# Nanobody mutations at the interface with a Microthrixaceae DUF192 protein

The target was a DUF192 domain-containing protein from a Microthrixaceae bacterium.

Target sequence: MAWLTRGGEVLASAEVALSRSERRKGLIGRTSLDGVFILEAKSVHTFGVRFPIDVAFCDSTGVVVRIVSMPRNRVCLPVWSAKTAIEAPQGAFHEWSLSEGDQLEIR

Starting nanobody (the binder), numbered sequentially along the chain: QVQLAESGGGLVQPGGSLRLSCSASGGTDSIDAMGWYRQAPGKQRELVASIIMDKSGKTNYADSVKGRFTISRDNVEKRVYLEMNNLKPEDTAVYYCNARIFLRSYWGQGTQVTVSS

Folding the sequences together gives this model.
């Protein structure tokens, strides 16, 4: 089990996609997500995802470089500076006051 | 598991210079970024400088050290260096080497830098 943190503060539980198949499947078929889903990616899509999500893209140092709201059945424009995508239920990032420039890590 | 070892700290007069070194060992193939953080007594640990370990070698600096500090790397030996010039008393802190693999951080033990008359 992993935890998403900001400055030592735990924000959520985290699932990390470790394999190609986990990255490809993503959140397809799920009706909800209790924490965040994390994968190495510069872009995400929501085809097959049954709920809206918000996505934070982080660079190699864990700094948030872009936050996007993703309705169902969309593809976002690639974020070329990103190394990591963090997917969360819509509104979670707002609840945490997550902003570009925040530095994130998992523990 | 990656292990980090810092060296090069010490006592220096204002206006002086120091060079910090950090070597990484164990599982170093996956390091995405390395950098330096510092923590003064009673203060939060803050970023000083970072460098991306890919081909770009892109650097980032805290505003308080721009123009005075330079981060560099030896990507073959997985070492990073911090050249600190024109040191000021407010630079006094424990300096920590950091490595990031994916979103995980790994830390060295820290090396003390003291800038005092």
């Amino acid at each position: 089990m992993a935890w998403l943190t900001r400055g030592g503060e735990v924000l959520a539980s985290a699932e990390v996609a470790l394999s190609r198949s986990e990255r490809r499947k993503g959140l397809i078929g799920r009706t909800s997500l209790d924490g965040v889903f994390i994968l190495e990616a510069k872009s995400v899509h929501t085809f097959g995802v049954r709920f809206p999500i918000d996505v934070a893209f982080c660079d190699s140092t864990g700094v948030v470089v872009r936050i996007v709201s993703m309705p169902r059945n969309r593809v976002c424009l690639p974020v070329w500076s990103a190394k990591t995508a963090i997917e969360a239920p819509q509104g979670a990032f707002h609840e945490w006051s997550l902003s570009e420039g925040d530095q994130l890590e998992i523990r | 598991q990656v292990q980090l070892a810092e060296s090069g700290g010490g006592l220096v007069q204002p206006g002086g210079s120091l060079r910090l070194s950090c070597s990484a060992s164990g599982g170093t193939d996956s390091i995405d970024a390395m950098g330096w953080y510092r923590q003064a007594p009673g203060k939060q640990r803050e970023l000083v400088a970072s460098i991306i370990m890919d081909k770009s070698g892109k650097t980032n600096y805290a505003d308080s050290v721009k123009g005075r500090f330079t981060i560099s790397r030896d990507n073959v030996e997985k070492r990073v260096y911090l050249e600190m010039n024109n040191l000021k008393p407010e630079d006094t802190a424990v300096y920590y080497c950091n490595a990031r693999i994916f979103l995980r951080s790994y830390w060295g033990q820290g090396t003390q830098v003291t800038v005092s008359s």

All structures and binding effects reported here were predicted by computation, and none was measured.

## CDR1 and CDR2 beside the target's Ser60 and Thr61

Step 1 introduced A33Q in CDR1, where the binder's Ala33 packed against Thr61 in a target loop. Modeling suggested that the binder lost affinity relative to the starting design, which remained the incumbent. No reliable bound arrangement emerged, so the contacts of Gln33 could not be assessed. A long, polar side chain may have been hard to accommodate where a methyl group already reached the target.

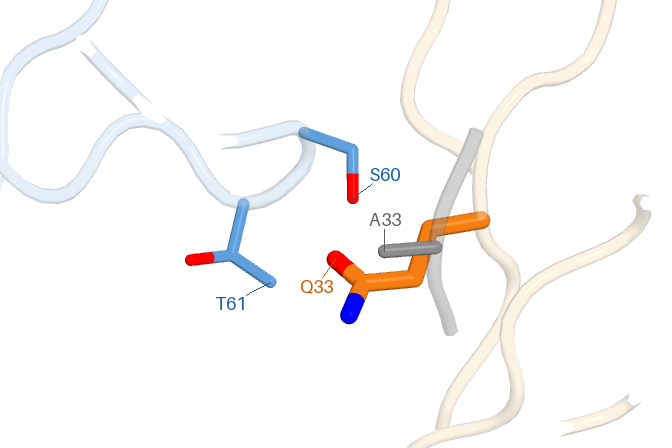
Close-up of A33Q near target Ser60 and Thr61, with the old side chain in gray, the new one in orange and target residues in blue. Dashes in these pictures mark polar contacts in a single prediction; the text follows the consensus of the predictions, so the two can differ.

Step 2 made I52N in CDR2, replacing an isoleucine that rested on target Ser60. The mutation was predicted to leave binding about where it was and was not retained. Asn52 only grazed target Ser60 and Thr61, while the binder's Ala33 shifted its packing from Thr61 to Ser60. The isoleucine's hydrophobic contact thus seemed dispensable, but the amide formed no hydrogen bond in its place.

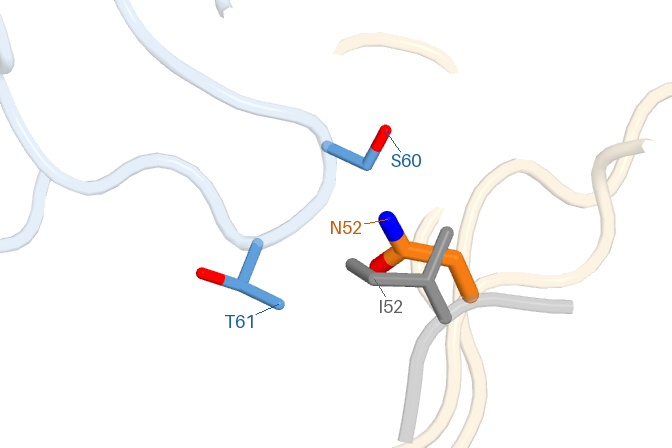
Close-up of I52N with target Ser60 and Thr61.

Step 3 tested A33G, removing the methyl group that touched target Thr61. The model indicated a weaker interface, and the incumbent stood. The complex could not be placed with confidence. Glycine gives up side-chain packing and makes the backbone more flexible, and either could have contributed. Together with step 1, this suggested a close fit around alanine.

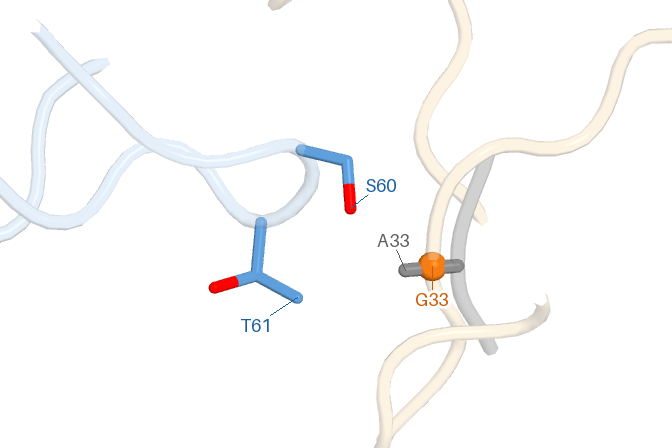
Close-up of A33G with target Ser60 and Thr61.

## The CDR3 backbone pairing and the CDR1 salt bridge

Step 4 placed L103H in CDR3. The binder's Leu103 packed against Ile38, Thr84, Glu105 and Ile106, all in target strands, and shared a backbone hydrogen bond with Ile106. Taken on its own, the mutation appeared to disfavor binding in the prediction, and it was discarded. No dependable binding geometry was obtained. A flat, polar imidazole was probably a poor substitute for leucine among these largely nonpolar contacts.

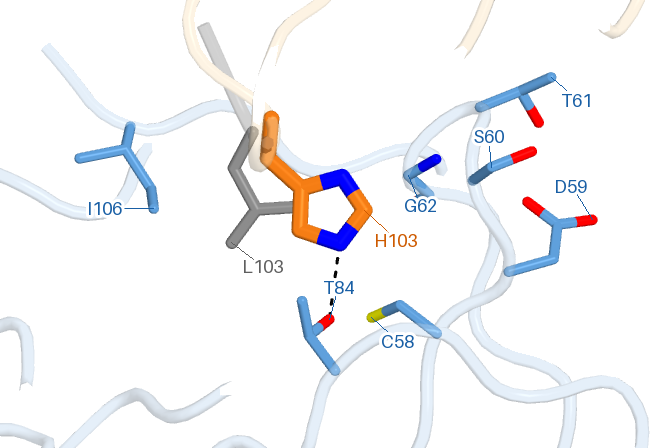
Close-up of L103H with surrounding target residues, including Cys58, Thr84 and Ile106.

Step 5 applied D32Q in CDR1, where the binder's Asp32 lay against target Ser60 and formed a salt bridge with target Lys83. Modeling pointed to a loss of affinity, so aspartate was kept. The position of the mutant on the target was uncertain. Glutamine can form hydrogen bonds, but it is longer and neutral, and the missing charge opposite the lysine was a plausible cause.

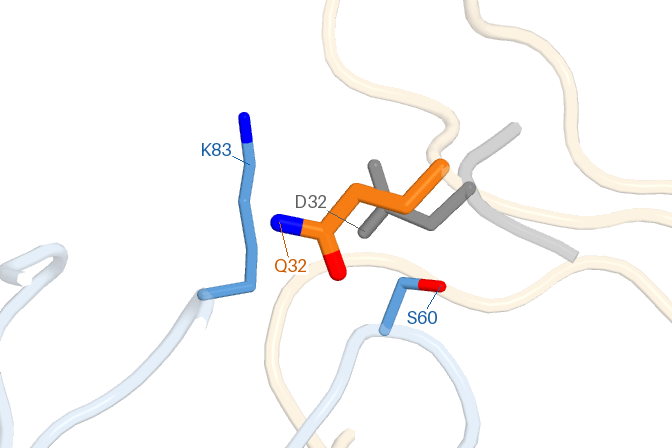
Close-up of D32Q with target Ser60 and Lys83.

Step 6 examined L103E, again replacing the leucine that contacted target Ile38, Thr84, Glu105 and Ile106. The mutation pushed predicted binding downward and was not adopted. The model did not settle on a credible complex. Burying a carboxylate is costly, and nearby target Glu105 could have added repulsion. As with histidine, the result was consistent with a preference for a nonpolar side chain.

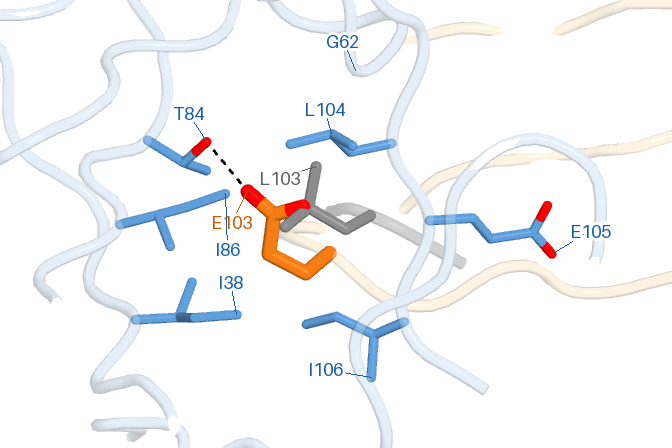
Close-up of L103E with target residues including Ile38, Thr84, Glu105 and Ile106.

## Contacts around the target's Ser60 and Glu40

Step 7 introduced I52S at the CDR2 isoleucine that packed on target Ser60. The model indicated a stronger interface, and this variant became the incumbent. Ser52 formed a hydrogen bond with target Ser60. Elsewhere, the binder's Lys58 gained a salt bridge to target Asp59, and its Arg100 gained packing against target Gln103. The short hydroxyl side chain apparently reached a polar partner that asparagine had not engaged, and may have let CDR2 settle closer.

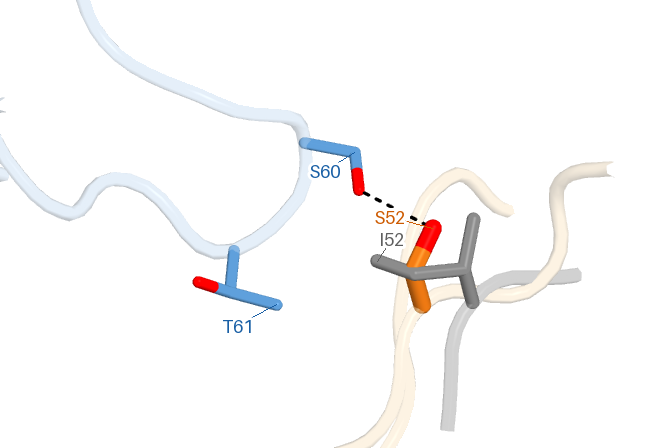
Close-up of I52S with target Ser60 and Thr61.

Step 8 made F102L in CDR3, where the binder's Phe102 spanned target Val16, Ile38, Leu39, Glu40 and Thr84. The mutation appeared binding-neutral in the model, and phenylalanine was kept. Leu102 still reached target Glu40 and Thr84 and added Lys83, but lost the three hydrophobic partners. New packing arose between binder Asp32 and target Lys83, binder Ala33 and target Ser60, and binder Leu103 and target Cys58. These adjustments may have compensated for the smaller side chain.

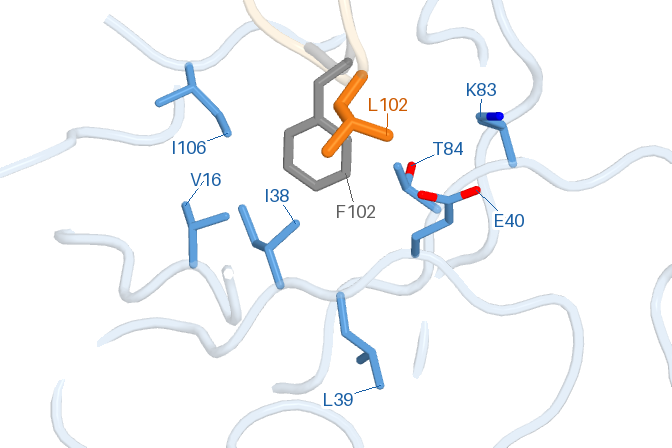
Close-up of F102L with target residues including Val16, Ile38, Leu39, Glu40, Lys83 and Thr84.

Step 9 tested D32R at the aspartate that touched target Ser60 and paired with target Lys83. Modeling suggested a large loss of affinity, and the incumbent was unchanged. No trustworthy bound structure resulted. Arginine would have set a bulky positive group opposite the lysine. That charge reversal appeared more damaging than neutralization in step 5 fitted an electrostatic role for the binder's Asp32.

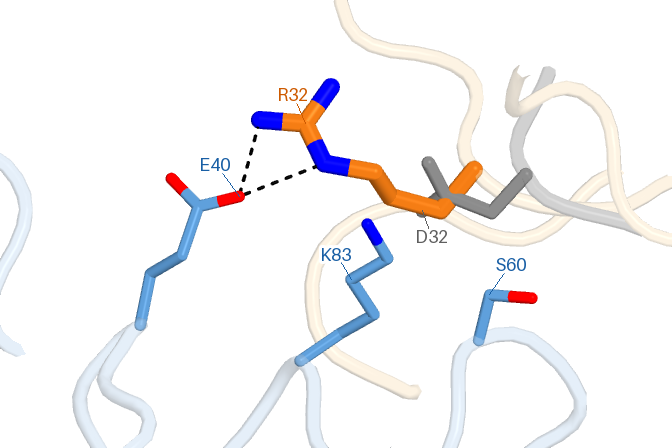
Close-up of D32R with target Glu40, Ser60 and Lys83.

Step 10 applied A33L to the CDR1 alanine resting on target Thr61. Predicted binding fell sharply, and the mutation was dropped. The binder's placement could not be resolved. Because leucine is nonpolar, polarity alone could not account for the results at this position, and limited space was the likelier constraint.

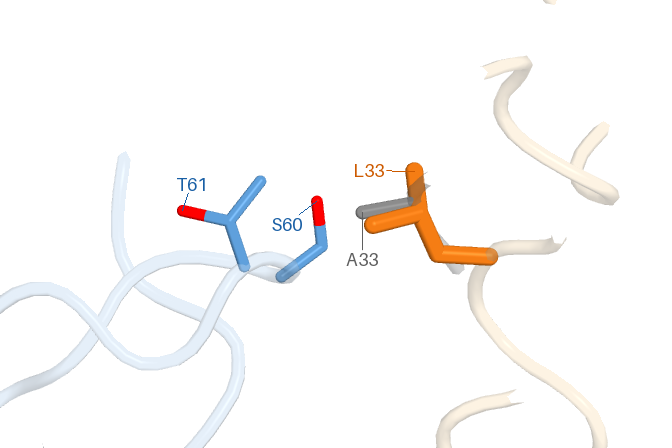
Close-up of A33L with target Ser60 and Thr61.

## CDR2 and CDR3 along the target's loops and final strand

Step 11 introduced S50N in CDR2, where the binder's Ser50 packed against target Thr61. The model indicated a much stronger interface, and the I52S+S50N variant became the incumbent. Asn50 preserved the Thr61 contact and added a hydrogen bond to target Gln103. The binder's Asp54 also gained a hydrogen bond to target Ser60, and its Arg100 gained packing on target Glu105.

Some contacts were given up: the binder's Tyr37 lost its hydrogen bond to target Gln103, and Arg100 lost both its packing and its backbone-directed hydrogen bond at target Thr61. The longer reach of the amide probably let CDR2 bridge two target loops, outweighing these losses.

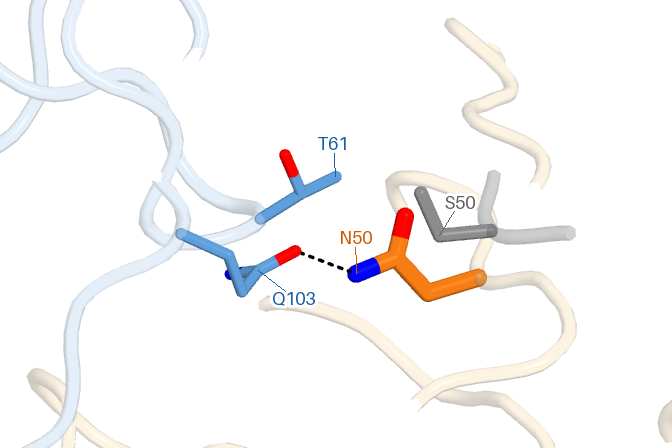
Close-up of S50N with target Thr61 and Gln103.

Step 12 made R104M in CDR3, replacing an arginine that lay against target Ile106. By itself, the mutation was predicted to disfavor binding, and it was not carried forward. Met104 held no persistent contact with the target. The binder also lost the packing of Arg100 on target Glu105, that of Phe102 on target Ile106, and the hydrogen bond from Ser105 to target Glu105. Its Tyr37 gained packing and a hydrogen bond at Glu105. Arginine may have helped position CDR3 along the strand in a way that methionine did not.

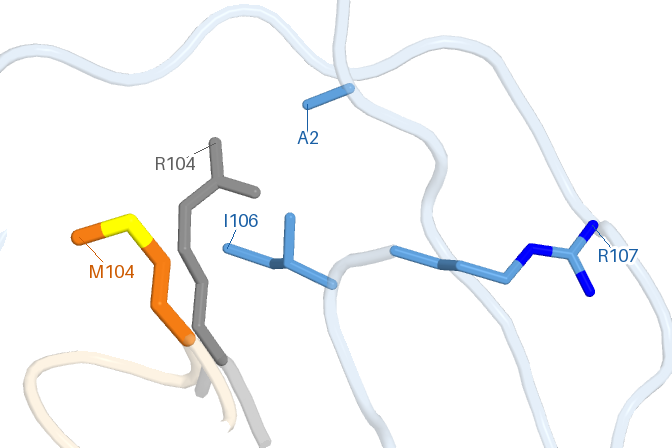
Close-up of R104M with target Ala2, Ile106 and Arg107.

Step 13 examined S52T, at the serine hydrogen-bonded to target Ser60. Modeling suggested that the binder lost a great deal of affinity, so serine stayed. Thr52 merely brushed target Ser60 and Thr61. Three further links disappeared: binder Asp54 to target Ser60, binder Lys58 to target Asp59, and binder framework Asn60 to target Thr61. The binder's Arg100 recovered its Thr61 contacts and its Leu103 packed on target Ile38, evidently without making up the difference.

The added methyl group may have misaligned the hydroxyl and disturbed the surrounding polar network. Branched isoleucine had been accommodated before that network formed, so the restriction probably depended on the new CDR2 arrangement.

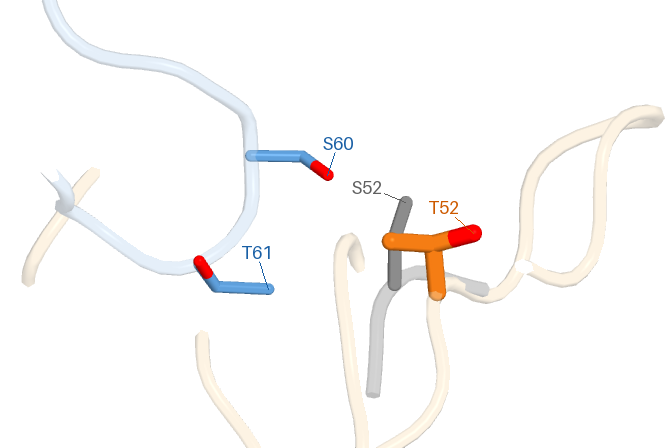
Close-up of S52T with target Ser60 and Thr61.

## CDR3 and CDR1 around the target's Glu105 and Thr61

Step 14 tested R100M in CDR3. The binder's Arg100 donated a hydrogen bond to the backbone of target Leu104, and both packed against and formed a salt bridge with target Glu105. The mutation pushed predicted binding upward, making I52S+S50N+R100M the incumbent. Met100 made only glancing contacts with target Ser60, Thr61, Gly62, Gln103, Leu104 and Glu105, and the binder's Phe102 lost its packing on target Ile106. The contacts did not explain the gain. One possibility was that removing water from the arginine had cost more than its polar bonds returned.

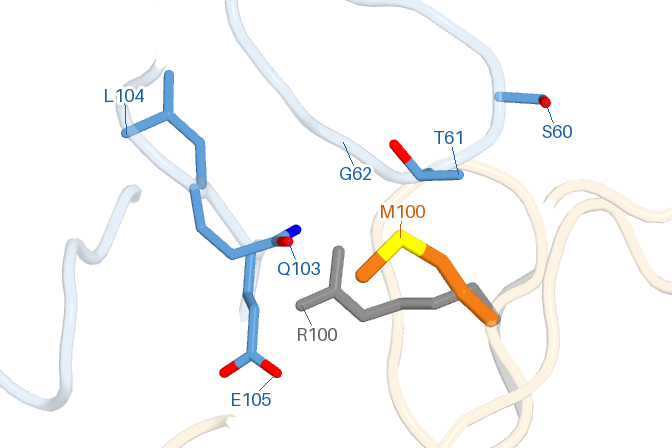
Close-up of R100M with target Ser60, Thr61, Gly62, Gln103, Leu104 and Glu105.

Step 15 applied L103I. In the incumbent, the binder's Leu103 packed on target Thr84, Glu105 and Ile106 and maintained the backbone hydrogen bond to Ile106. The model indicated a weakened interface, and leucine was retained. Ile103 kept the backbone bond and the Glu105 and Ile106 contacts, but exchanged target Thr84 for Cys58 and Leu104. Since the two side chains are similar in size and hydrophobicity, the branch point probably mattered, with leucine better shaped to reach Thr84.

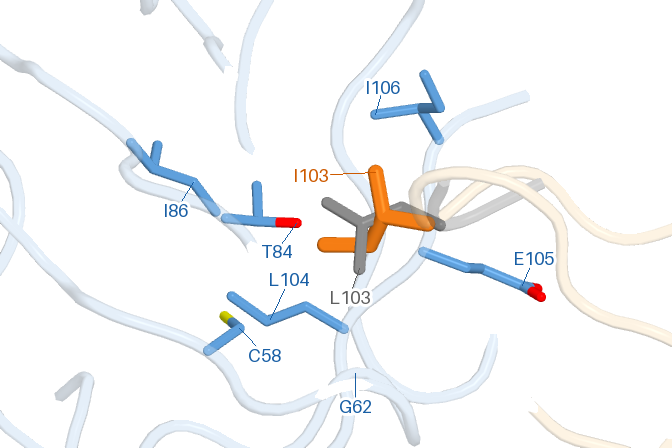
Close-up of L103I with target residues including Cys58, Thr84, Leu104, Glu105 and Ile106.

Step 16 introduced A33F at the alanine packed against target Thr61. Taken on its own, the mutation appeared strongly unfavorable to modeled binding, and the incumbent was kept. No convincing complex was predicted. The aromatic ring was probably too large for the space, in line with the glutamine and leucine variants.

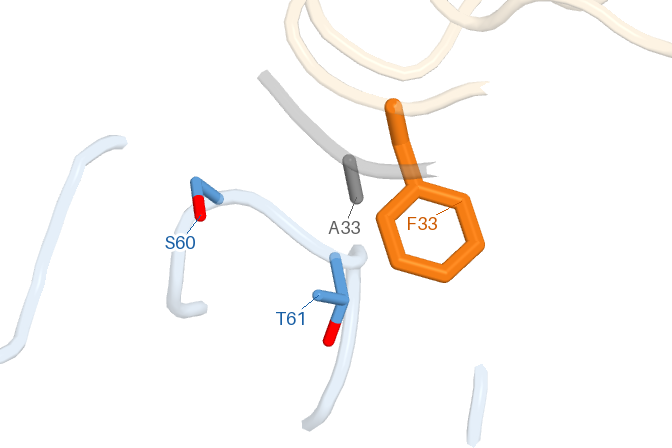
Close-up of A33F with target Ser60 and Thr61.

## The overall interface and the target's preferences

The best design was S50N+I52S+R100M. It was predicted to bind far better than the starting nanobody, and its interface was modeled with confidence.

Final sequence: QVQLAESGGGLVQPGGSLRLSCSASGGTDSIDAMGWYRQAPGKQRELVANISMDKSGKTNYADSVKGRFTISRDNVEKRVYLEMNNLKPEDTAVYYCNAMIFLRSYWGQGTQVTVSS

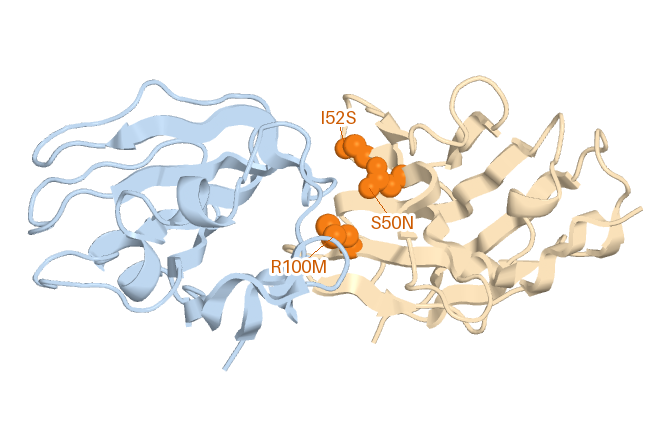
The final complex, with the target in pale blue, the binder in pale orange and the side chains that differ from the start as orange spheres.

Around the target's Ser60 and Thr61, the predictions favored compact, precisely placed binder side chains. These were Ala33 against Thr61, Ser52 hydrogen-bonded to Ser60, Asn50 linking Thr61 with target Gln103, and a negative Asp32 opposite target Lys83. The binder's Asp54, Lys58 and Asn60 completed this polar network, although they were not mutated.

Along the target's strands, the predictions favored nonpolar packing from CDR3. The binder's Leu103 combined side-chain fit with a backbone bond to target Ile106, while position 102 accepted phenylalanine or leucine. Arginine was preferred to methionine at binder position 104, but the reverse held at position 100, despite the lost salt bridge. The binder's Tyr37 and Ser105 supplied hydrogen bonds to target Glu105.

The binder changes that the predictions argued against were glycine or larger residues at 33, removal or reversal of the charge at 32, threonine at 52, and polar, charged or β-branched replacements at 103.